# Fitting a minibinder to a phage tail fiber protein

How does a small protein hold on to a surface that mixes oily side chains with polar backbone? Covering hydrophobic groups is favorable, but any polar group buried along the way needs a hydrogen-bond partner to replace water. That is the problem posed by this site on a tail fiber protein from an unclassified Caudoviricetes phage.

Target sequence, possibly a single domain: MSKTDFLYFCPFAIGFFHPIANKDAINDSMKKIDSGVASKYIGLNPEGFSLGADDNGLPTWVKIKLSKDEIFNSEMNALNATYDKAMTDLSVEYNIALARDRSTETEKVKAISDKITALDGKYEADQTVISNKYFGE

Starting binder, 75 residues: SNDLDKLSKEELEFFEMLAKDYGGTLSAVEIKEEKDSTVYIVKIEGEKNRYIQVRRYKDPKGLPHGFLLEPRPLN

Modelled complex:
Amino acid sequence: MSKTDFLYFCPFAIGFFHPIANKDAINDSMKKIDSGVASKYIGLNPEGFSLGADDNGLPTWVKIKLSKDEIFNSEMNALNATYDKAMTDLSVEYNIALARDRSTETEKVKAISDKITALDGKYEADQTVISNKYFGE
Amino acid sequence: SNDLDKLSKEELEFFEMLAKDYGGTLSAVEIKEEKDSTVYIVKIEGEKNRYIQVRRYKDPKGLPHGFLLEPRPLN
């Protein structure tokens, strides 16, 4: 709900210029876009889309094509964040139990050590699943 | 945090005018420097809070000078 009537869309910069504040930036290649329409493109991207220009130089949502590497990295980052959190929690628990028991051989300390080993095993298995999904047969 | 105190006079004037156009008050700006541009996330407080992404190219070879309003990517 901008009070200006329109914004100028630049199909080369892929964005909008304000008609007053950007007066000196406006050129013949830009398109006047009603402020109500332009407002749809200045908010959050719809999931999976980015702003682009259509064949007439008007704003449109363009489906993002992620490369295989980009999708892989995104999934690995999510996996890593999950396991970093879990490992941090277990490491705190381990250090507390070790400090209280003053021994690595107690039932409590060994149980936490076993959970850490299991978490590492799951992490390696999950990494393999993601790697095979994008780079395996 | 809030980078309002770091804005030039030109930047502040533009963002305050932008906030007024959206019926609100400029309350915060986050500045992110990129290789070829400065990116601003402008917070406008009103009936609903609004966030607008603004870009300014450092050397706009073949691109228009000025403050470019663009969509924010999803997090």

The binder's first helix lies against target His18 and Ala21, while a long loop runs past target Phe16 and Phe17 toward Ile42 and Trp61. Each candidate is compared with its parent, the best design so far, and all substitutions are in the binder. The structures and binding effects are computed estimates, and only experiments could confirm them.

## Candidate 1: M17L/L69I

M17L/L69I is predicted to stabilize the complex. In the binder's helix, Leu17 touches target Ile20 and Ala21, where methionine touched His18 and Ala21, plausibly a better hydrophobic match. In the loop, Ile69 keeps the backbone hydrogen bond to target Phe16 and the packing against Phe16 and Ile42. Binder Phe67 also gains a backbone hydrogen bond to target Asn22. Either substitution could be responsible, and both carry forward.

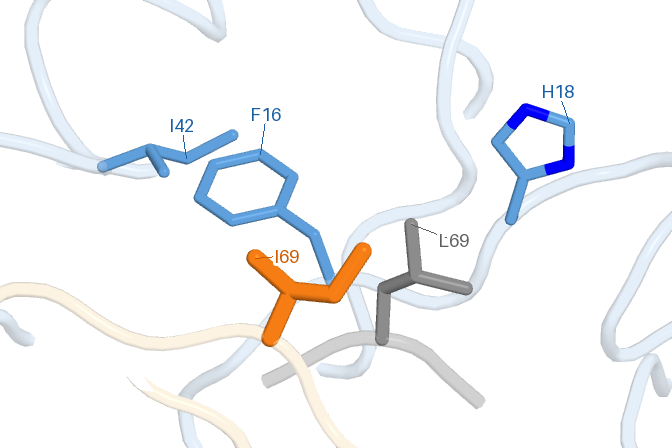
L69I beside target Phe16, His18 and Ile42, with the old side chain gray, the new one orange and target residues blue. These views use one predicted model apiece and draw its polar contacts as dashes; some don't hold up in repeat predictions, and the text doesn't count them.

## Candidate 2: L68F/R72Y

With L68F/R72Y, predicted binding is sharply reduced. The parent's Leu68 rests on target Ala13, Gly15, Phe16 and Phe17, and its Arg72 pairs with the target backbone at Gly43 and Asn45. The variant has no reliable modelled position, so neither new ring can be singled out.

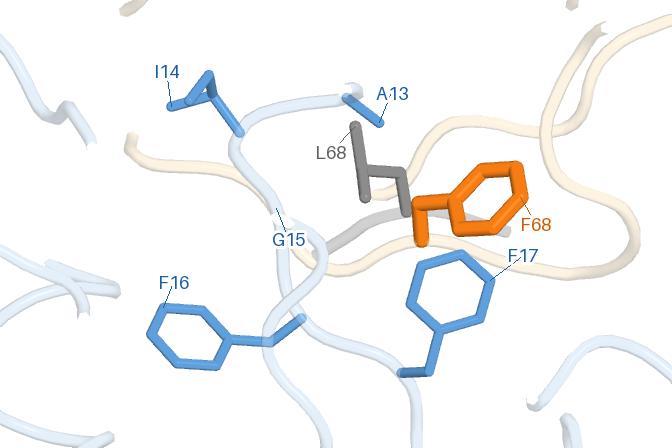
L68F near target Ala13, Gly15, Phe16 and Phe17.

## Candidate 3: F14V/P64I/I69W

F14V/P64I/I69W underperforms badly in silico, leaving the binder's placement uncertain. It shrinks the side chain covering target Ala21 and Asn22, removes a rigid proline from target Cys10, Phe17 and Met30, and puts a bulky indole where isoleucine met target Phe16 and Ile42. Any of these could spoil the fit.

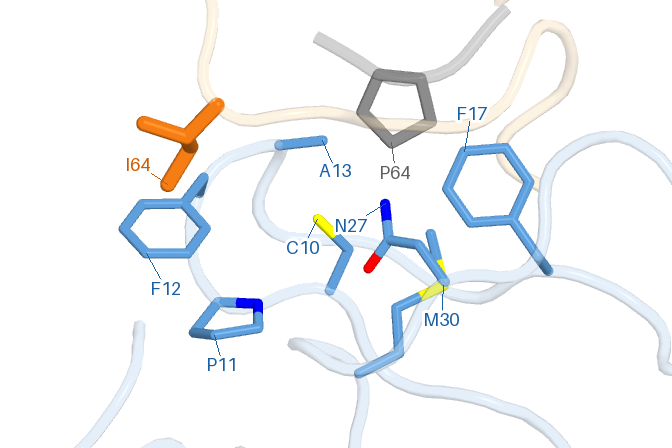
P64I overlaid on the parent's pose, near target Cys10, Phe17 and Met30.

## Candidate 4: L17Y/F67L

For L17Y/F67L, predicted affinity is much lower. Yet binder Tyr17 keeps target Ile20 and Ala21 and adds His18, while Leu67 retains the backbone bond to target Asn22. Binder Pro71 loses touch with target Asn45, but the contacts hardly explain so large a drop.

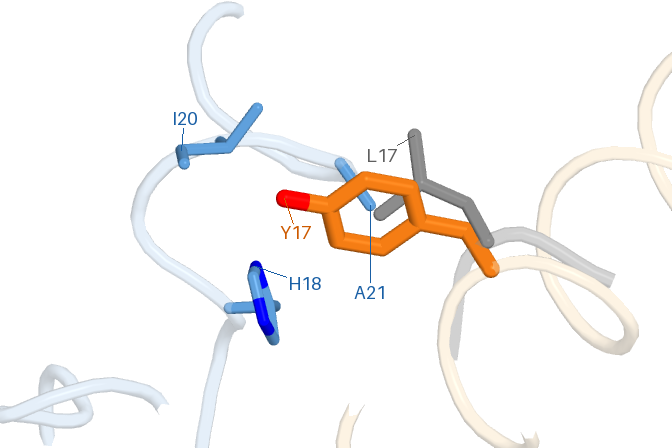
L17Y against target His18, Ile20 and Ala21.

## Candidate 5: Y22K/I69L

Y22K/I69L is predicted to destabilize the complex. Binder Tyr22 lay against target Met1 and Ser2, whereas lysine merely grazes target Ser39. Leu69 makes the same contacts as isoleucine. The lost ring is the more visible explanation, though undoing L69I may also cost something.

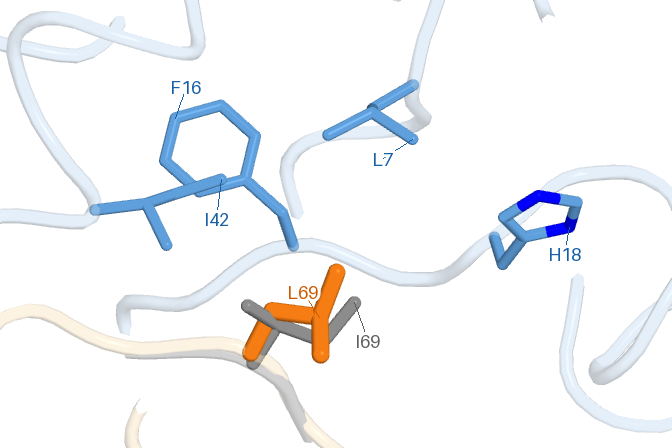
I69L among target Leu7, Phe16, His18 and Ile42.

## Candidate 6: H65V/L68F/R72Y

Predicted binding for H65V/L68F/R72Y falls steeply, and no dependable arrangement emerges. Binder His65 only brushed target Phe17 and Ala25, and replacing it with valine fails to rescue the pair from candidate 2.

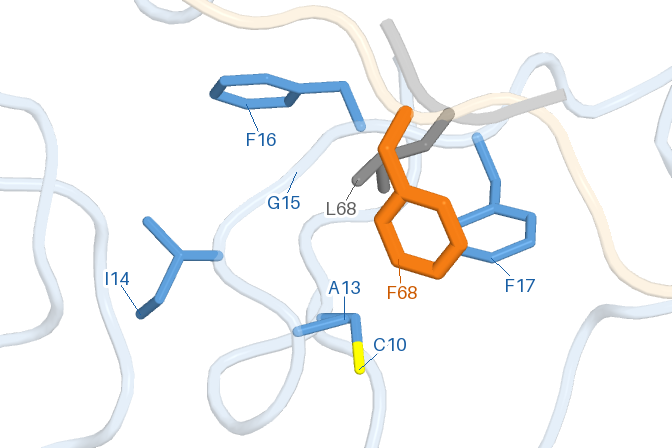
L68F near target Cys10, Ala13, Gly15 and Phe17.

## Candidate 7: L17F/L63F/L68Q

L17F/L63F/L68Q leaves predicted binding about unchanged. The binder's new Phe17 adds target His18 to Ile20 and Ala21, and Phe63 covers target Phe12 and Ala13 as leucine did. Gln68 stays against target Gly15 and Phe17 and hydrogen-bonds to the Ala13 backbone, suggesting that a polar group is tolerable here if it finds a partner. The parent stays.

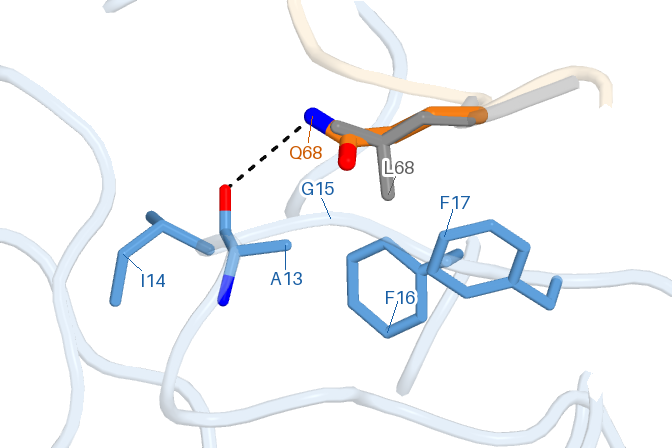
L68Q beside target Ala13, Gly15 and Phe17.

## Candidate 8: L63S/L68F

L63S/L68F is predicted to destabilize the complex severely, with no trustworthy pose. Serine offers little to cover target Phe12 and Ala13. Still, L68F has now accompanied this result with and without R72Y, making it a suspect, although never tested alone.

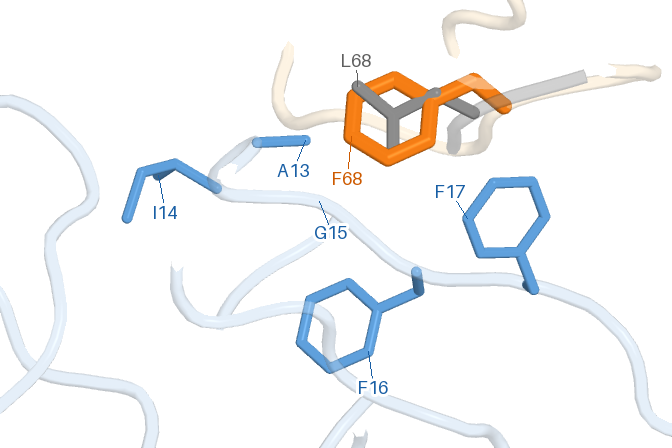
L68F alongside target residues Ala13 through Phe17.

## Candidate 9: G23N/R50L/R72I

G23N/R50L/R72I underperforms the parent in silico. Binder Asn23 gains a hydrogen bond to target Lys3, Leu50 gives up a faint touch on target Met1, and Ile72 preserves arginine's contacts with target Gly43, Leu44 and Asn45. Binder Leu74 gains a backbone bond to target Asn45 as Pro71 slips off it. These exchanges do not clearly explain the decline.

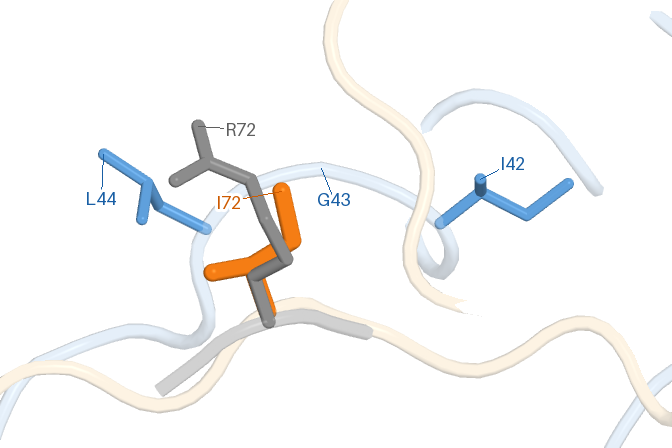
R72I next to target Ile42, Gly43 and Leu44.

## Candidate 10: Y22L/R72E

With Y22L/R72E, predicted affinity is far lower. Binder Leu22 finds no lasting replacement for tyrosine's hold on target Met1 and Ser2, hinting that hydrophobicity alone is insufficient there. Glu72 shifts its backbone pairing from target Gly43 and Asn45 to Ile42, and binder Phe67 loses its bond to target Asn22.

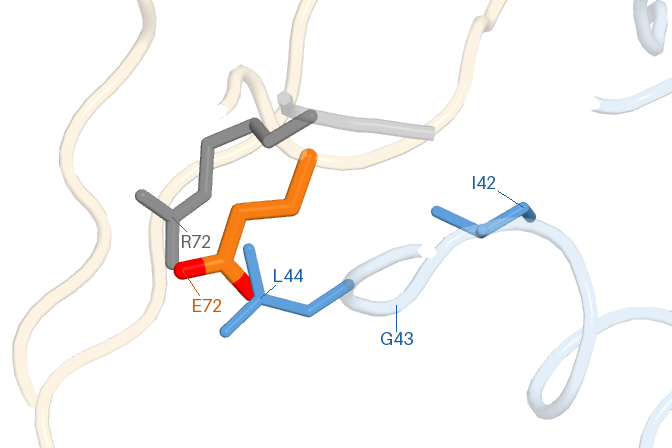
R72E next to target Ile42, Gly43 and Leu44.

## Candidate 11: L68Y/L74H

L68Y/L74H performs about as well as the parent in silico and is not kept. Binder Tyr68 retains target Ala13 and Phe17 but loses Gly15 and Phe16. His74 trades packing against target Leu44 for a backbone bond to Asn45. Since tyrosine is accommodated at binder position 68, ring size alone cannot explain the L68F results.

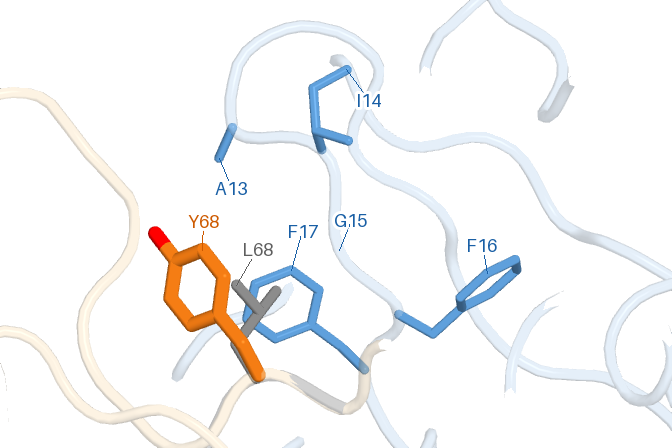
L68Y near target Ala13, Gly15, Phe16 and Phe17.

## Candidate 12: D21E/R50K/L68I

Predicted binding is improved by D21E/R50K/L68I. Binder Asp21 hydrogen-bonded to target Ser2, Thr4 and His18. The longer Glu21 gives those bonds up, keeps its backbone pairing with target Lys3, and lies against His18 and Ile20. Binder Leu18 now reaches target His18 too. Ile68 narrows its contacts to target Gly15 and Phe17, and Lys50 has no persistent partner. Better helix packing may outweigh the lost bonds, but no substitution is isolated. All three enter the new parent.

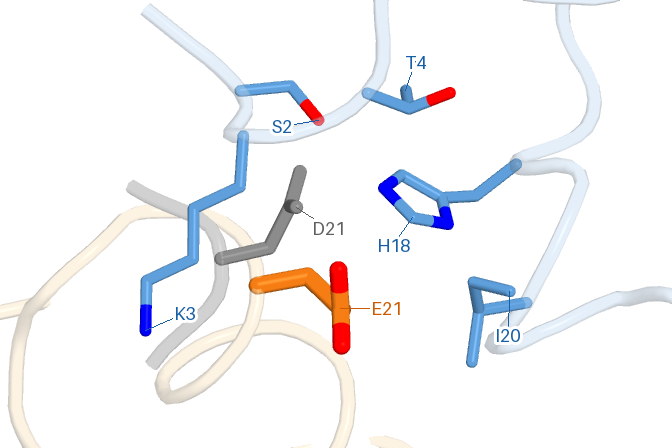
D21E among target Ser2, Lys3, Thr4, His18 and Ile20.

## Candidate 13: Y22R/Y57F

Y22R/Y57F has lower predicted affinity than its parent. Binder Arg22 leaves target Met1 and Ser2 and only skims Ile42, while position 57 remains outside the interface. Binder Leu17 also moves from target Ile20 and Ala21 to His18, so the ring at binder position 22 may help seat the helix.

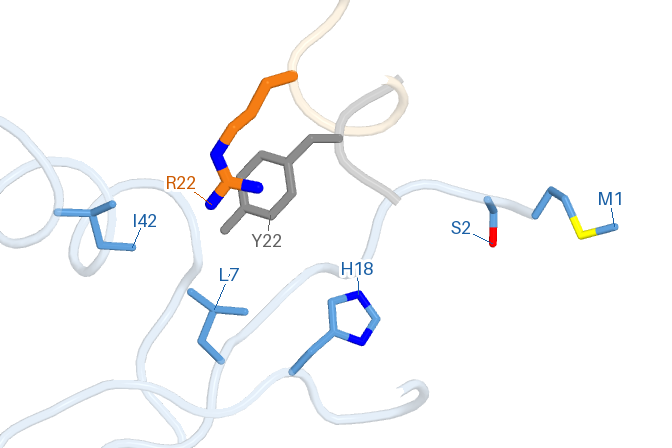
Y22R near target Met1, Ser2, His18 and Ile42.

## Candidate 14: L17E/R72N/L74A

Under L17E/R72N/L74A, predicted binding is greatly reduced. Binder Glu17 keeps target Ala21 but loses Ile20, a poor neighbor for a carboxylate. Asn72 pairs with the target backbone at Ile42 and Gly43 and lets go of Leu44, which Ala74 scarcely reaches. Hydrophobic contact thins in both helix and loop, a plausible cause.

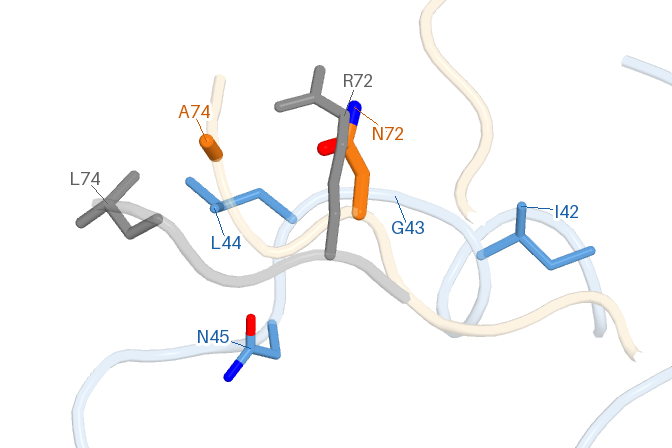
R72N and L74A near target Ile42, Gly43, Leu44 and Asn45.

## Candidate 15: Y22F/R72S

Y22F/R72S outperforms the parent in silico. Binder Phe22 keeps target Met1 and Ser2 and adds His18, perhaps nestling better without the hydroxyl. Ser72 moves its backbone bonds from target Gly43 and Asn45 to Ile42 and Gly43, and the loop sheds contacts with target Tyr41, Leu44 and Asn45. Asn72 made the same bonds in a poorly performing candidate, so that pairing alone is unlikely to explain the gain. Both substitutions carry forward.

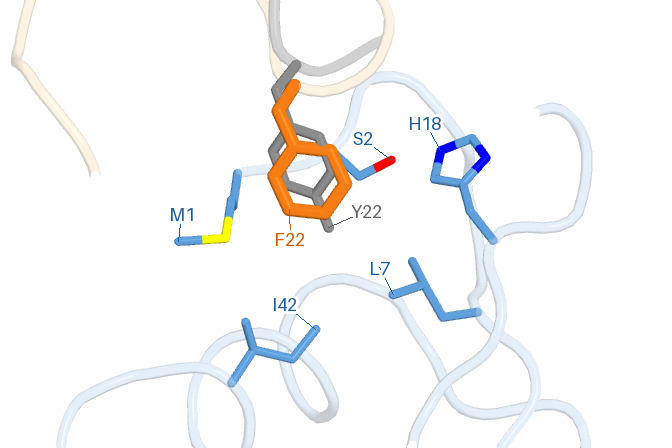
Y22F among target Met1, Ser2, His18 and Ile42.

## Candidate 16: F14Q/P71I

F14Q/P71I is predicted to destabilize the complex strongly, and the binder cannot be placed with confidence. The parent's Phe14 covers target Ala21 and Asn22, and its Pro71 sits against target Leu51 and Trp61. Losing either the aromatic surface or proline's backbone constraint could be responsible.

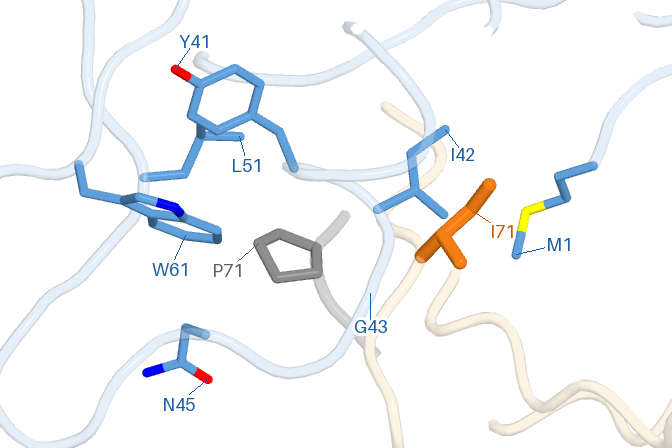
P71I overlaid on the parent's pose, near target Asn45, Leu51 and Trp61.

## Candidate 17: L17V/E21L/I69L

Predicted affinity drops far below the parent's with L17V/E21L/I69L, and the pose is unresolved. The substitutions alter both helix residues touching target Ile20, plus the loop residue against target Phe16. Valine is shorter than leucine and less suited to helices, but its share of the loss is unknown.

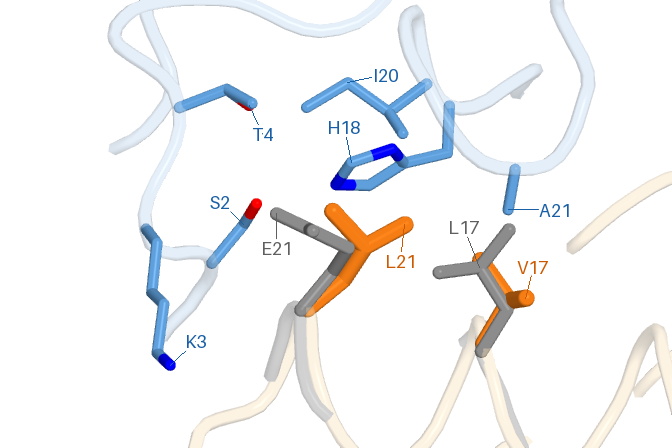
E21L and L17V overlaid on the parent's pose, near target Lys3, His18, Ile20 and Ala21.

## Candidate 18: F14I/S72G

F14I/S72G underperforms by a wide margin in silico. Binder Ile14 keeps target Ala21 but loses Asn22, and flexible Gly72 bonds only to target Ile42. Despite new helix contacts with target His18 and Ile42, binder Lys20 and Glu21 both lose their backbone bonds to target Lys3, suggesting that both helix and loop have loosened.

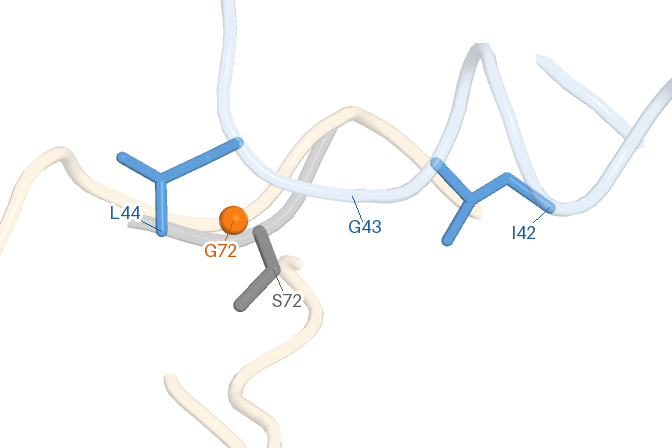
S72G next to target Ile42, Gly43 and Leu44.

## What this target wants

The best design is candidate 15, carrying M17L/D21E/Y22F/R50K/L68I/L69I/R72S. Its modelled interface is confident, and its predicted binding is far better than the starting binder's.

Final sequence: SNDLDKLSKEELEFFELLAKEFGGTLSAVEIKEEKDSTVYIVKIEGEKNKYIQVRRYKDPKGLPHGFIIEPSPLN

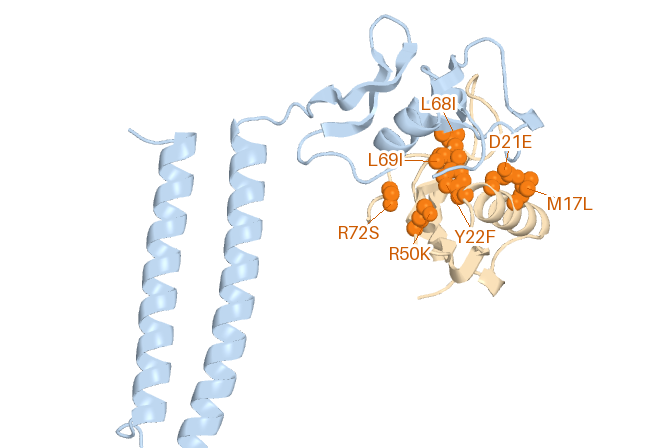
The final complex, with the target pale blue, the binder pale orange and side chains that differ from the start as orange spheres.

In the binder's helix, the predictions favor Phe14 over target Ala21 and Asn22, Leu17 against target Ile20 and Ala21, and Glu21 across target His18 and Ile20, its backbone paired with Lys3. Position 22 appears to need a ring for target Met1 and Ser2, with phenylalanine in the best design.

In the binder's loop, they favor hydrophobic Leu63 beside target Phe12 and Ala13, and Pro64 and Ile68 against target Phe17. Ile69 meets target Phe16 and Ile42, and Pro71 meets target Leu51 and Trp61. Backbone hydrogen bonds from binder Phe67, Ile69 and small, polar Ser72 secure this stretch.

The predictions argue against replacing binder Phe14 or either interface proline. They also disfavor tyrosine, glutamate or valine at binder position 17, lysine, arginine or leucine at 22, phenylalanine at 68, and tyrosine or glycine at 72. Every substitution was tested alongside others, so these preferences remain inferences.